Q: The target is a phosphopantetheine-binding protein from Pseudomonadota, with this sequence: METLELLQEFIKRRVPNPPENVTLESKLEEVGVDSLTLLDLMFDMEDKFGVRMPDDLPRPETVGELIEIFEKLKPADAAIPNE

The starting nanobody, numbered sequentially along its chain, is: QVQLQESGGGLVQAGGSLTLSCAVSGLLFILFAMGWFRQAPGKEREFVAAIDPRGRITYYTDSVKGRFTISRDNAKNTVFLQMNSLKPEDTAVYYCAAQRARRSGVGLSPEDYKYWGQGTQVTVSS

A: Every structure and effect described here is computed, not measured.

Q: Is the binder improved by G26W with F32Y?

A: It appears not; predicted binding worsens. In CDR1, G26 grazes the target's D56 and F32 rests against its D55. The variant has no reliable pose, so neither swap can be singled out. The starting design remains the reference.

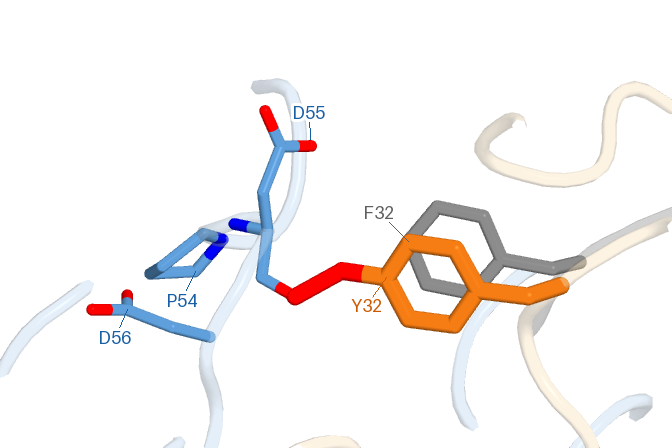
F32Y beside target P54, D55 and D56, with the old side chain gray, the new one orange and target residues blue. In every panel, a dashed line is a polar contact in that particular model; the text goes by what most predictions agree on, which may be fewer bonds.

Q: Is L28M with F32N likely to gain or lose affinity?

A: Likely neither; predicted affinity holds. M28 keeps leucine's backbone hydrogen bond to target D55 and its contacts with L57 and R59, and also reaches M42 and P60. N32, however, only brushes D55, and the binder's R100 and K114 lose their salt bridges to it. Gains and losses may cancel, and neither swap is kept.

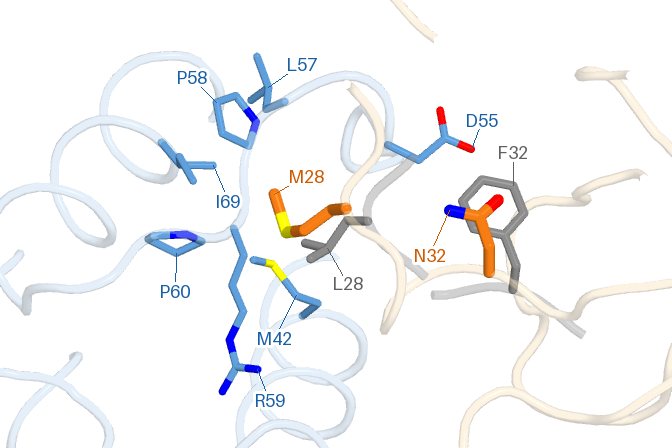
L28M and F32N near target M42, D55, L57, R59 and P60.

Q: Does Y115I impair binding?

A: Yes, it is predicted to. Y115, in CDR3, lies against target D55 and hydrogen-bonds to it. Isoleucine has neither the ring nor the hydroxyl, which may explain the loss, though its placement is uncertain. Y115 stays.

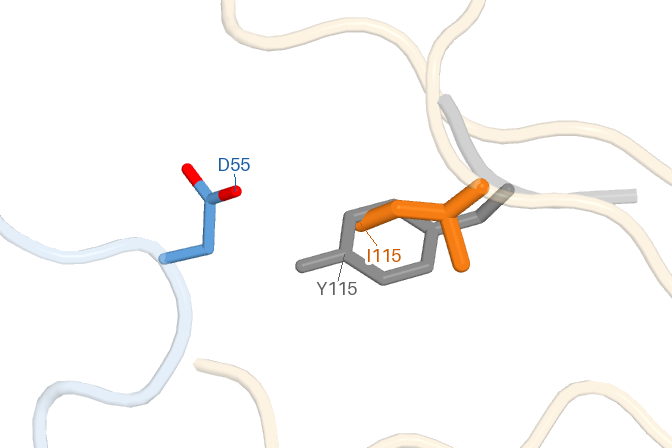
Y115I beside target D55.

Q: Does the binder benefit from L28F with G105D?

A: It appears so; predicted binding improves. F28 retains the backbone bond to target D55 and the contacts with L57 and R59, while adding L38, M42 and P60. The binder's L31 also gains target F43 and M53, although its I30 leaves S35. The larger ring plausibly fills a greasy patch more fully. Position 105, in CDR3, has no lasting contact before or after, but its contribution cannot be excluded. Both swaps enter the reference.

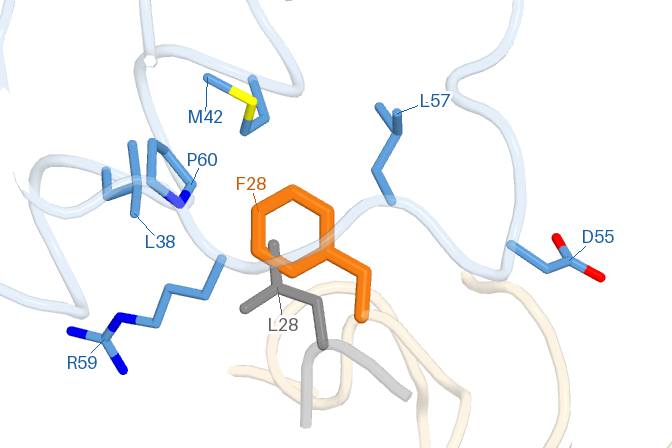
L28F among target L38, M42, D55, L57, R59 and P60.

Q: Would L31M with Y113F gain or lose affinity?

A: It is expected to gain. In CDR1, M31 meets the same target residues as leucine: M42, F43 and M53. CDR3 position 113 makes no consistent contact in either form. Flexible methionine may fit that hydrophobic surface better, but the contacts do not explain the gain. Both swaps carry forward.

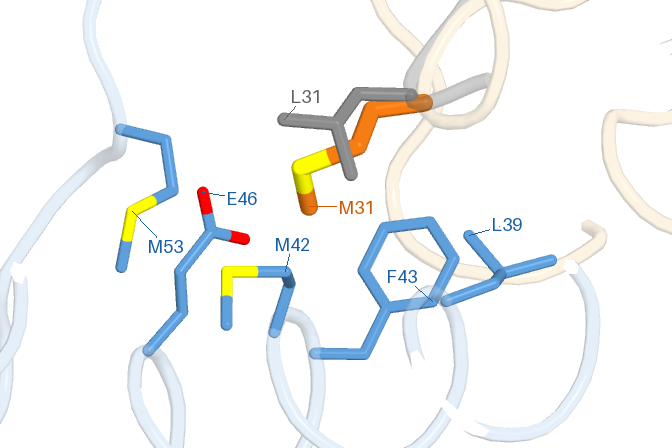
L31M near target L39, M42, F43, E46 and M53.

Q: Does R103H weaken binding?

A: No, it improves predicted binding. R103, in CDR3, lies against target F43, hydrogen-bonds to its backbone and forms salt bridges with D44 and D47. H103 holds none of these, and the binder's P53 eases away from target L39. However, the binder's R102 now engages F43 and pairs with E46. The neighboring arginine may serve this acidic helix better once R103 is gone. H103 joins the reference.

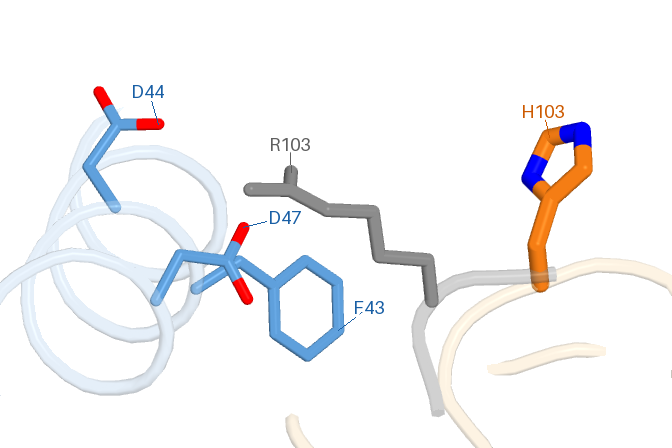
R103H near target F43, D44 and D47.

Q: Is R100Y an improvement?

A: Apparently not; modelled binding worsens. R100, in CDR3, forms salt bridges with target E46 and D55, hydrogen-bonds to the M53 backbone and leans on M53 and R52. Tyrosine manages only a hydrogen bond to E46 and contact with R52. Bridging the acids seems to outweigh any repulsion from the target's R52, so R100 stays.

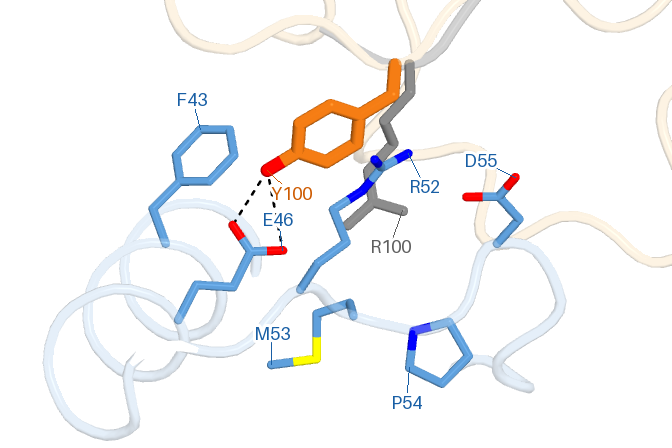
R100Y among target E46, R52, M53 and D55.

Q: Which way is affinity likely to move with F28N and M31Y?

A: Predicted affinity falls sharply. In the reference, F28 and M31 cover much of the target's hydrophobic surface, including L38, L39, M42, F43, M53 and L57. Asparagine is small and polar, and tyrosine may be too bulky, but no dependable pose emerges to distinguish these explanations. Both swaps are dropped.

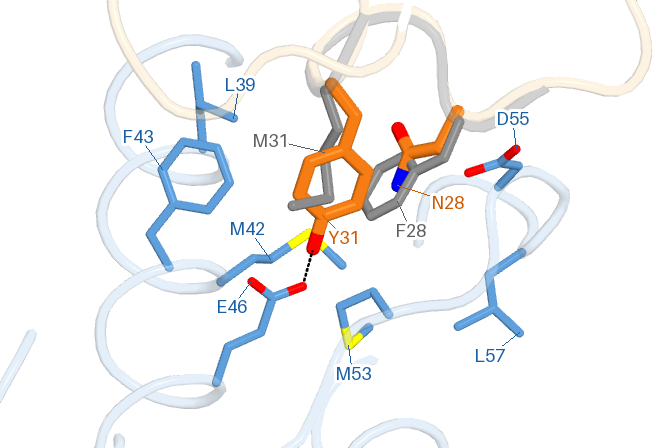
F28N and M31Y near target L39, M42, F43, M53 and L57.

Q: Is binding impaired by F32M with R100W?

A: Yes, severely, in the prediction. The pair replaces the ring beside target D55 and the charge linking D55 with E46. The new placement is unresolved. Losing arginine is a plausible cause, given R100Y, although F32M may contribute. The reference stands.

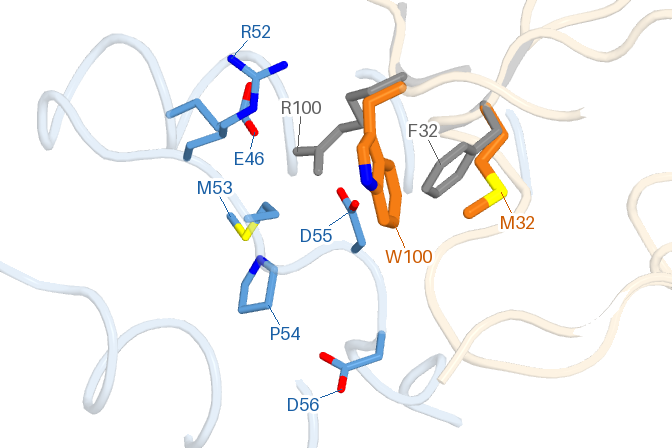
R100W and F32M, with the variant laid onto the earlier design's pose, near target E46, R52, M53 and D55.

Q: Do G26T and L27A improve the binder?

A: It appears not; computed binding is far worse. G26 originally skims target D55 and D56, while L27 rests on D55. T26 now hydrogen-bonds to the D55 backbone, A27 moves to target P58 and R59, and the binder's V2 meets D55. Meanwhile, binder F28 loses its backbone bond to D55, and M31 leaves target M42 and F43. CDR1 seems to slip out of position, and neither swap is kept.

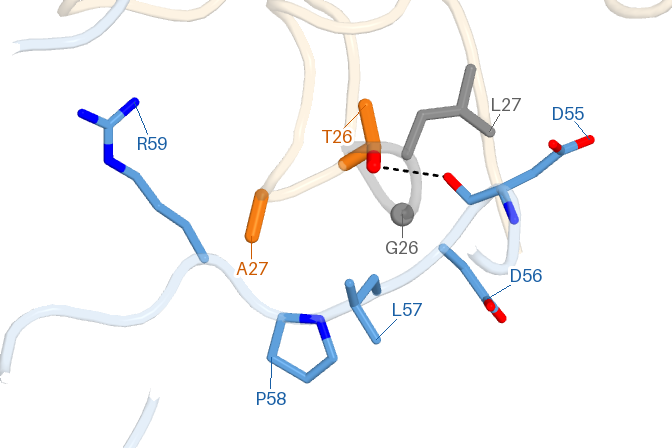
L27A and G26T, with the old binder laid onto the new pose, near target D55, D56, P58 and R59.

Q: Should R100I gain or lose affinity?

A: It is predicted to lose a great deal, and no trustworthy pose is found. Short, uncharged isoleucine cannot reproduce arginine's salt bridges to target E46 and D55. Together with R100Y, this single swap suggests that the site needs a long, positively charged side chain. R100 remains.

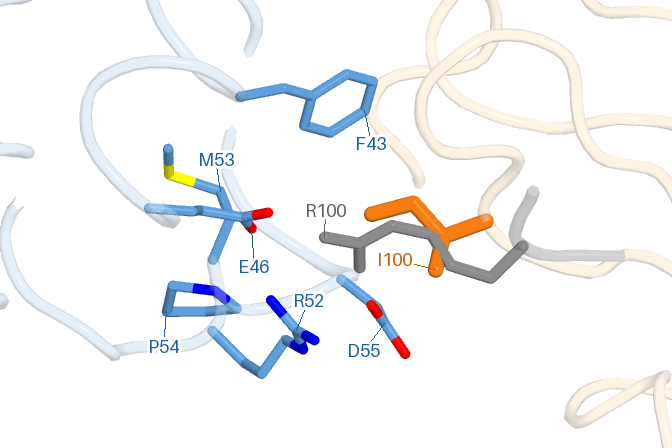
R100I among target E46, R52, M53 and D55.

Q: Does H103Y harm binding?

A: No; predicted binding is left about the same. Tyrosine settles against target F43, where histidine has no stable contact. An extra contact at this position apparently adds little, and the reference keeps H103.

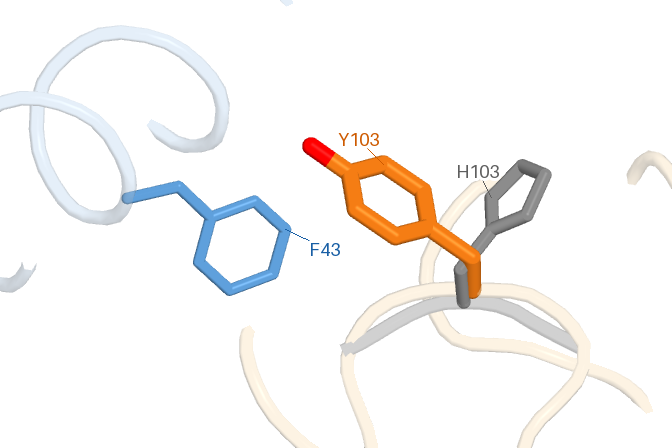
H103Y beside target F43.

Q: Is the binder better with F28L and R102L?

A: It appears not; predicted binding weakens. Returning to L28 gives up target L38, M42 and P60. L102 trades arginine's F43 contact and salt bridges to E46 and D47 for contact with R52. Binder H103 picks up F43 and D47, but binder R100 loses its salt bridge to D55. Either swap could be responsible, and both are discarded.

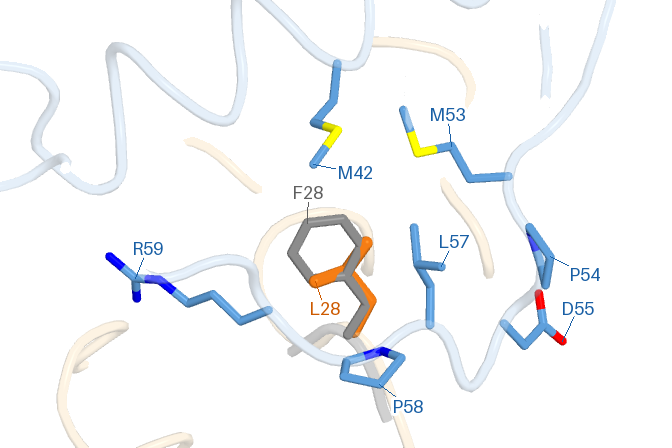
F28L near target M42, D55, L57 and R59.

Q: Is G26H with I30Y likely to raise or lower affinity?

A: It is expected to lower it greatly. Like glycine, H26 scarcely meets target D55 and D56. In CDR1, I30 sits against target L38 and L39, whereas Y30 keeps L38, leaves L39, reaches S35 and R59, and hydrogen-bonds to R59. These contacts do not account for so large a loss. Glycine's backbone freedom could matter, but it is never tested alone. The reference is unchanged.

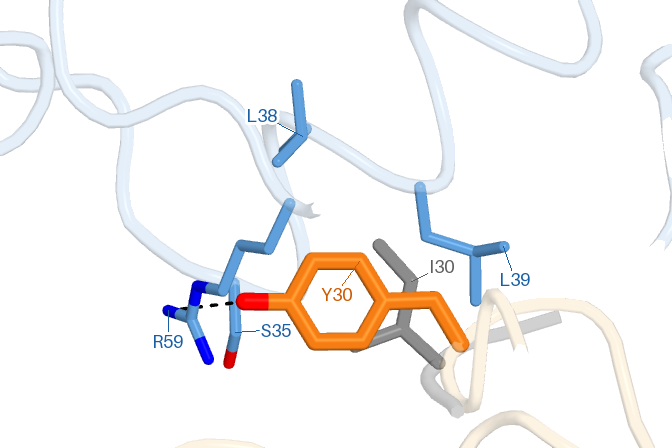
I30Y near target S35, L38, L39 and R59.

Q: Do L27I and P53R impair binding?

A: Yes, predicted binding suffers badly. L27 lies against target D55, and the binder's P53, in CDR2, just grazes target L39. Branching nearer the backbone at 27 or losing proline's rigidity at 53 could reshape a loop, but the pose is too uncertain to tell. Neither swap is retained.

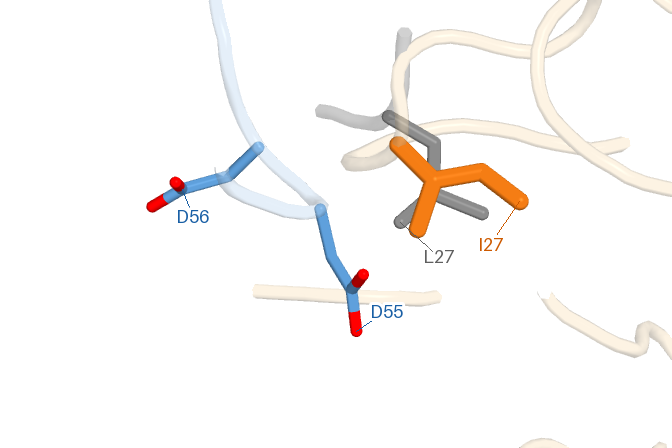
L27I beside target D55 and D56.

Q: Does F32L with R102M make a better binder?

A: Apparently not; modelled binding worsens. L32 loses hold of target D55. M102 gives up F43, E46 and D47 and only brushes R52. Again, binder H103 takes over F43 and D47 while R100 loses its salt bridge to D55. That recurring pattern suggests that R102 helps seat CDR3, though it is never changed alone. The reference stays.

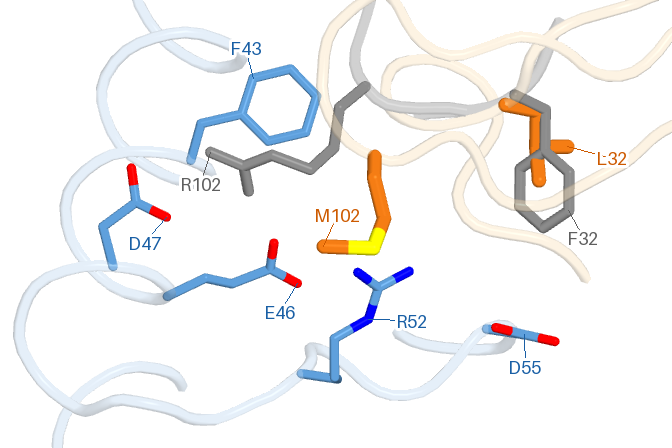
R102M and F32L near target F43, E46, D47, R52 and D55.

Q: Is F28L with F32K likely to gain or lose affinity?

A: It is likely to lose, by the prediction. K32 stays against target D55 and adds a salt bridge, while L28 keeps M42, L57, R59 and the backbone bond but loses L38 and P60. The new charge pair may not repay the lost hydrophobic contact, although the effects are not separated. Neither swap is kept.

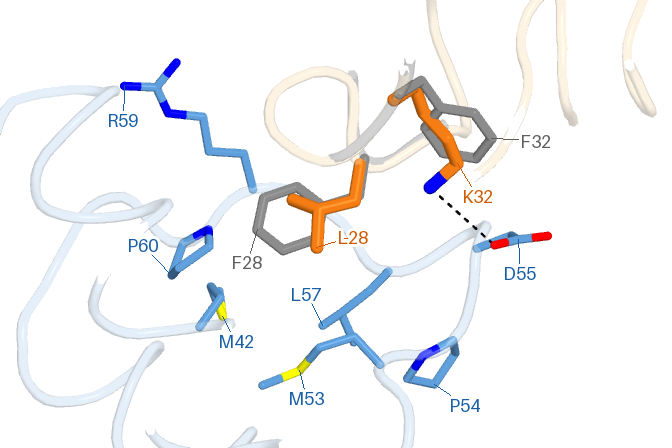
F28L and F32K near target M42, D55, L57, R59 and P60.

Q: Which design comes out best?

A: The one carrying L28F, L31M, R103H, G105D and Y113F. It is predicted to bind far better than the start, with moderate confidence in the modelled interface.

Its sequence is: QVQLQESGGGLVQAGGSLTLSCAVSGLFFIMFAMGWFRQAPGKEREFVAAIDPRGRITYYTDSVKGRFTISRDNAKNTVFLQMNSLKPEDTAVYYCAAQRARHSDVGLSPEDFKYWGQGTQVTVSS

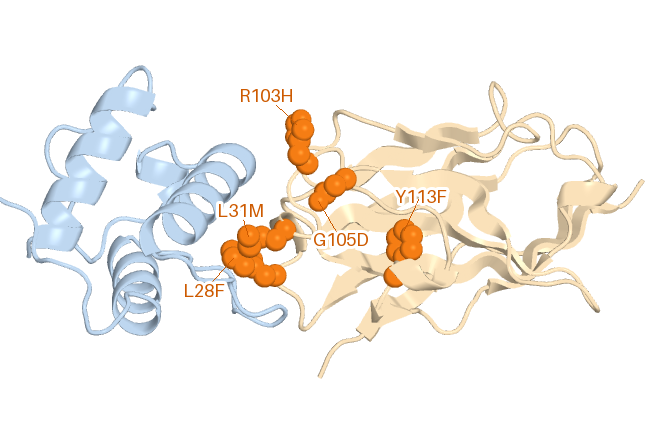
The whole final complex, with the target pale blue, the binder pale orange and side chains that differ from the start as orange spheres.

Q: What does this target want from a binder?

A: The predictions favor hydrophobic CDR1 side chains over the target's L38, L39, M42, F43, M53, L57 and P60: phenylalanine at 28, methionine at 31 and isoleucine at 30. Beside them, they favor positive charges facing the target's acids. Binder R100 spans E46 and D55, R102 pairs with E46 and D47, and the untested R54 and K114 meet D40 and D55, respectively. Target D55 is a hub, also engaging the binder's L27, F32, Y115 and F28 backbone. At 103, histidine or tyrosine is preferred to arginine.

The clearest things to avoid are uncharged replacements for R100 and loss of the tyrosine at 115. With less certainty, because these swaps come in pairs, the predictions also disfavor changing G26, L27 or R102, or putting a small polar residue at 28. Extra contacts alone do not ensure better predicted binding.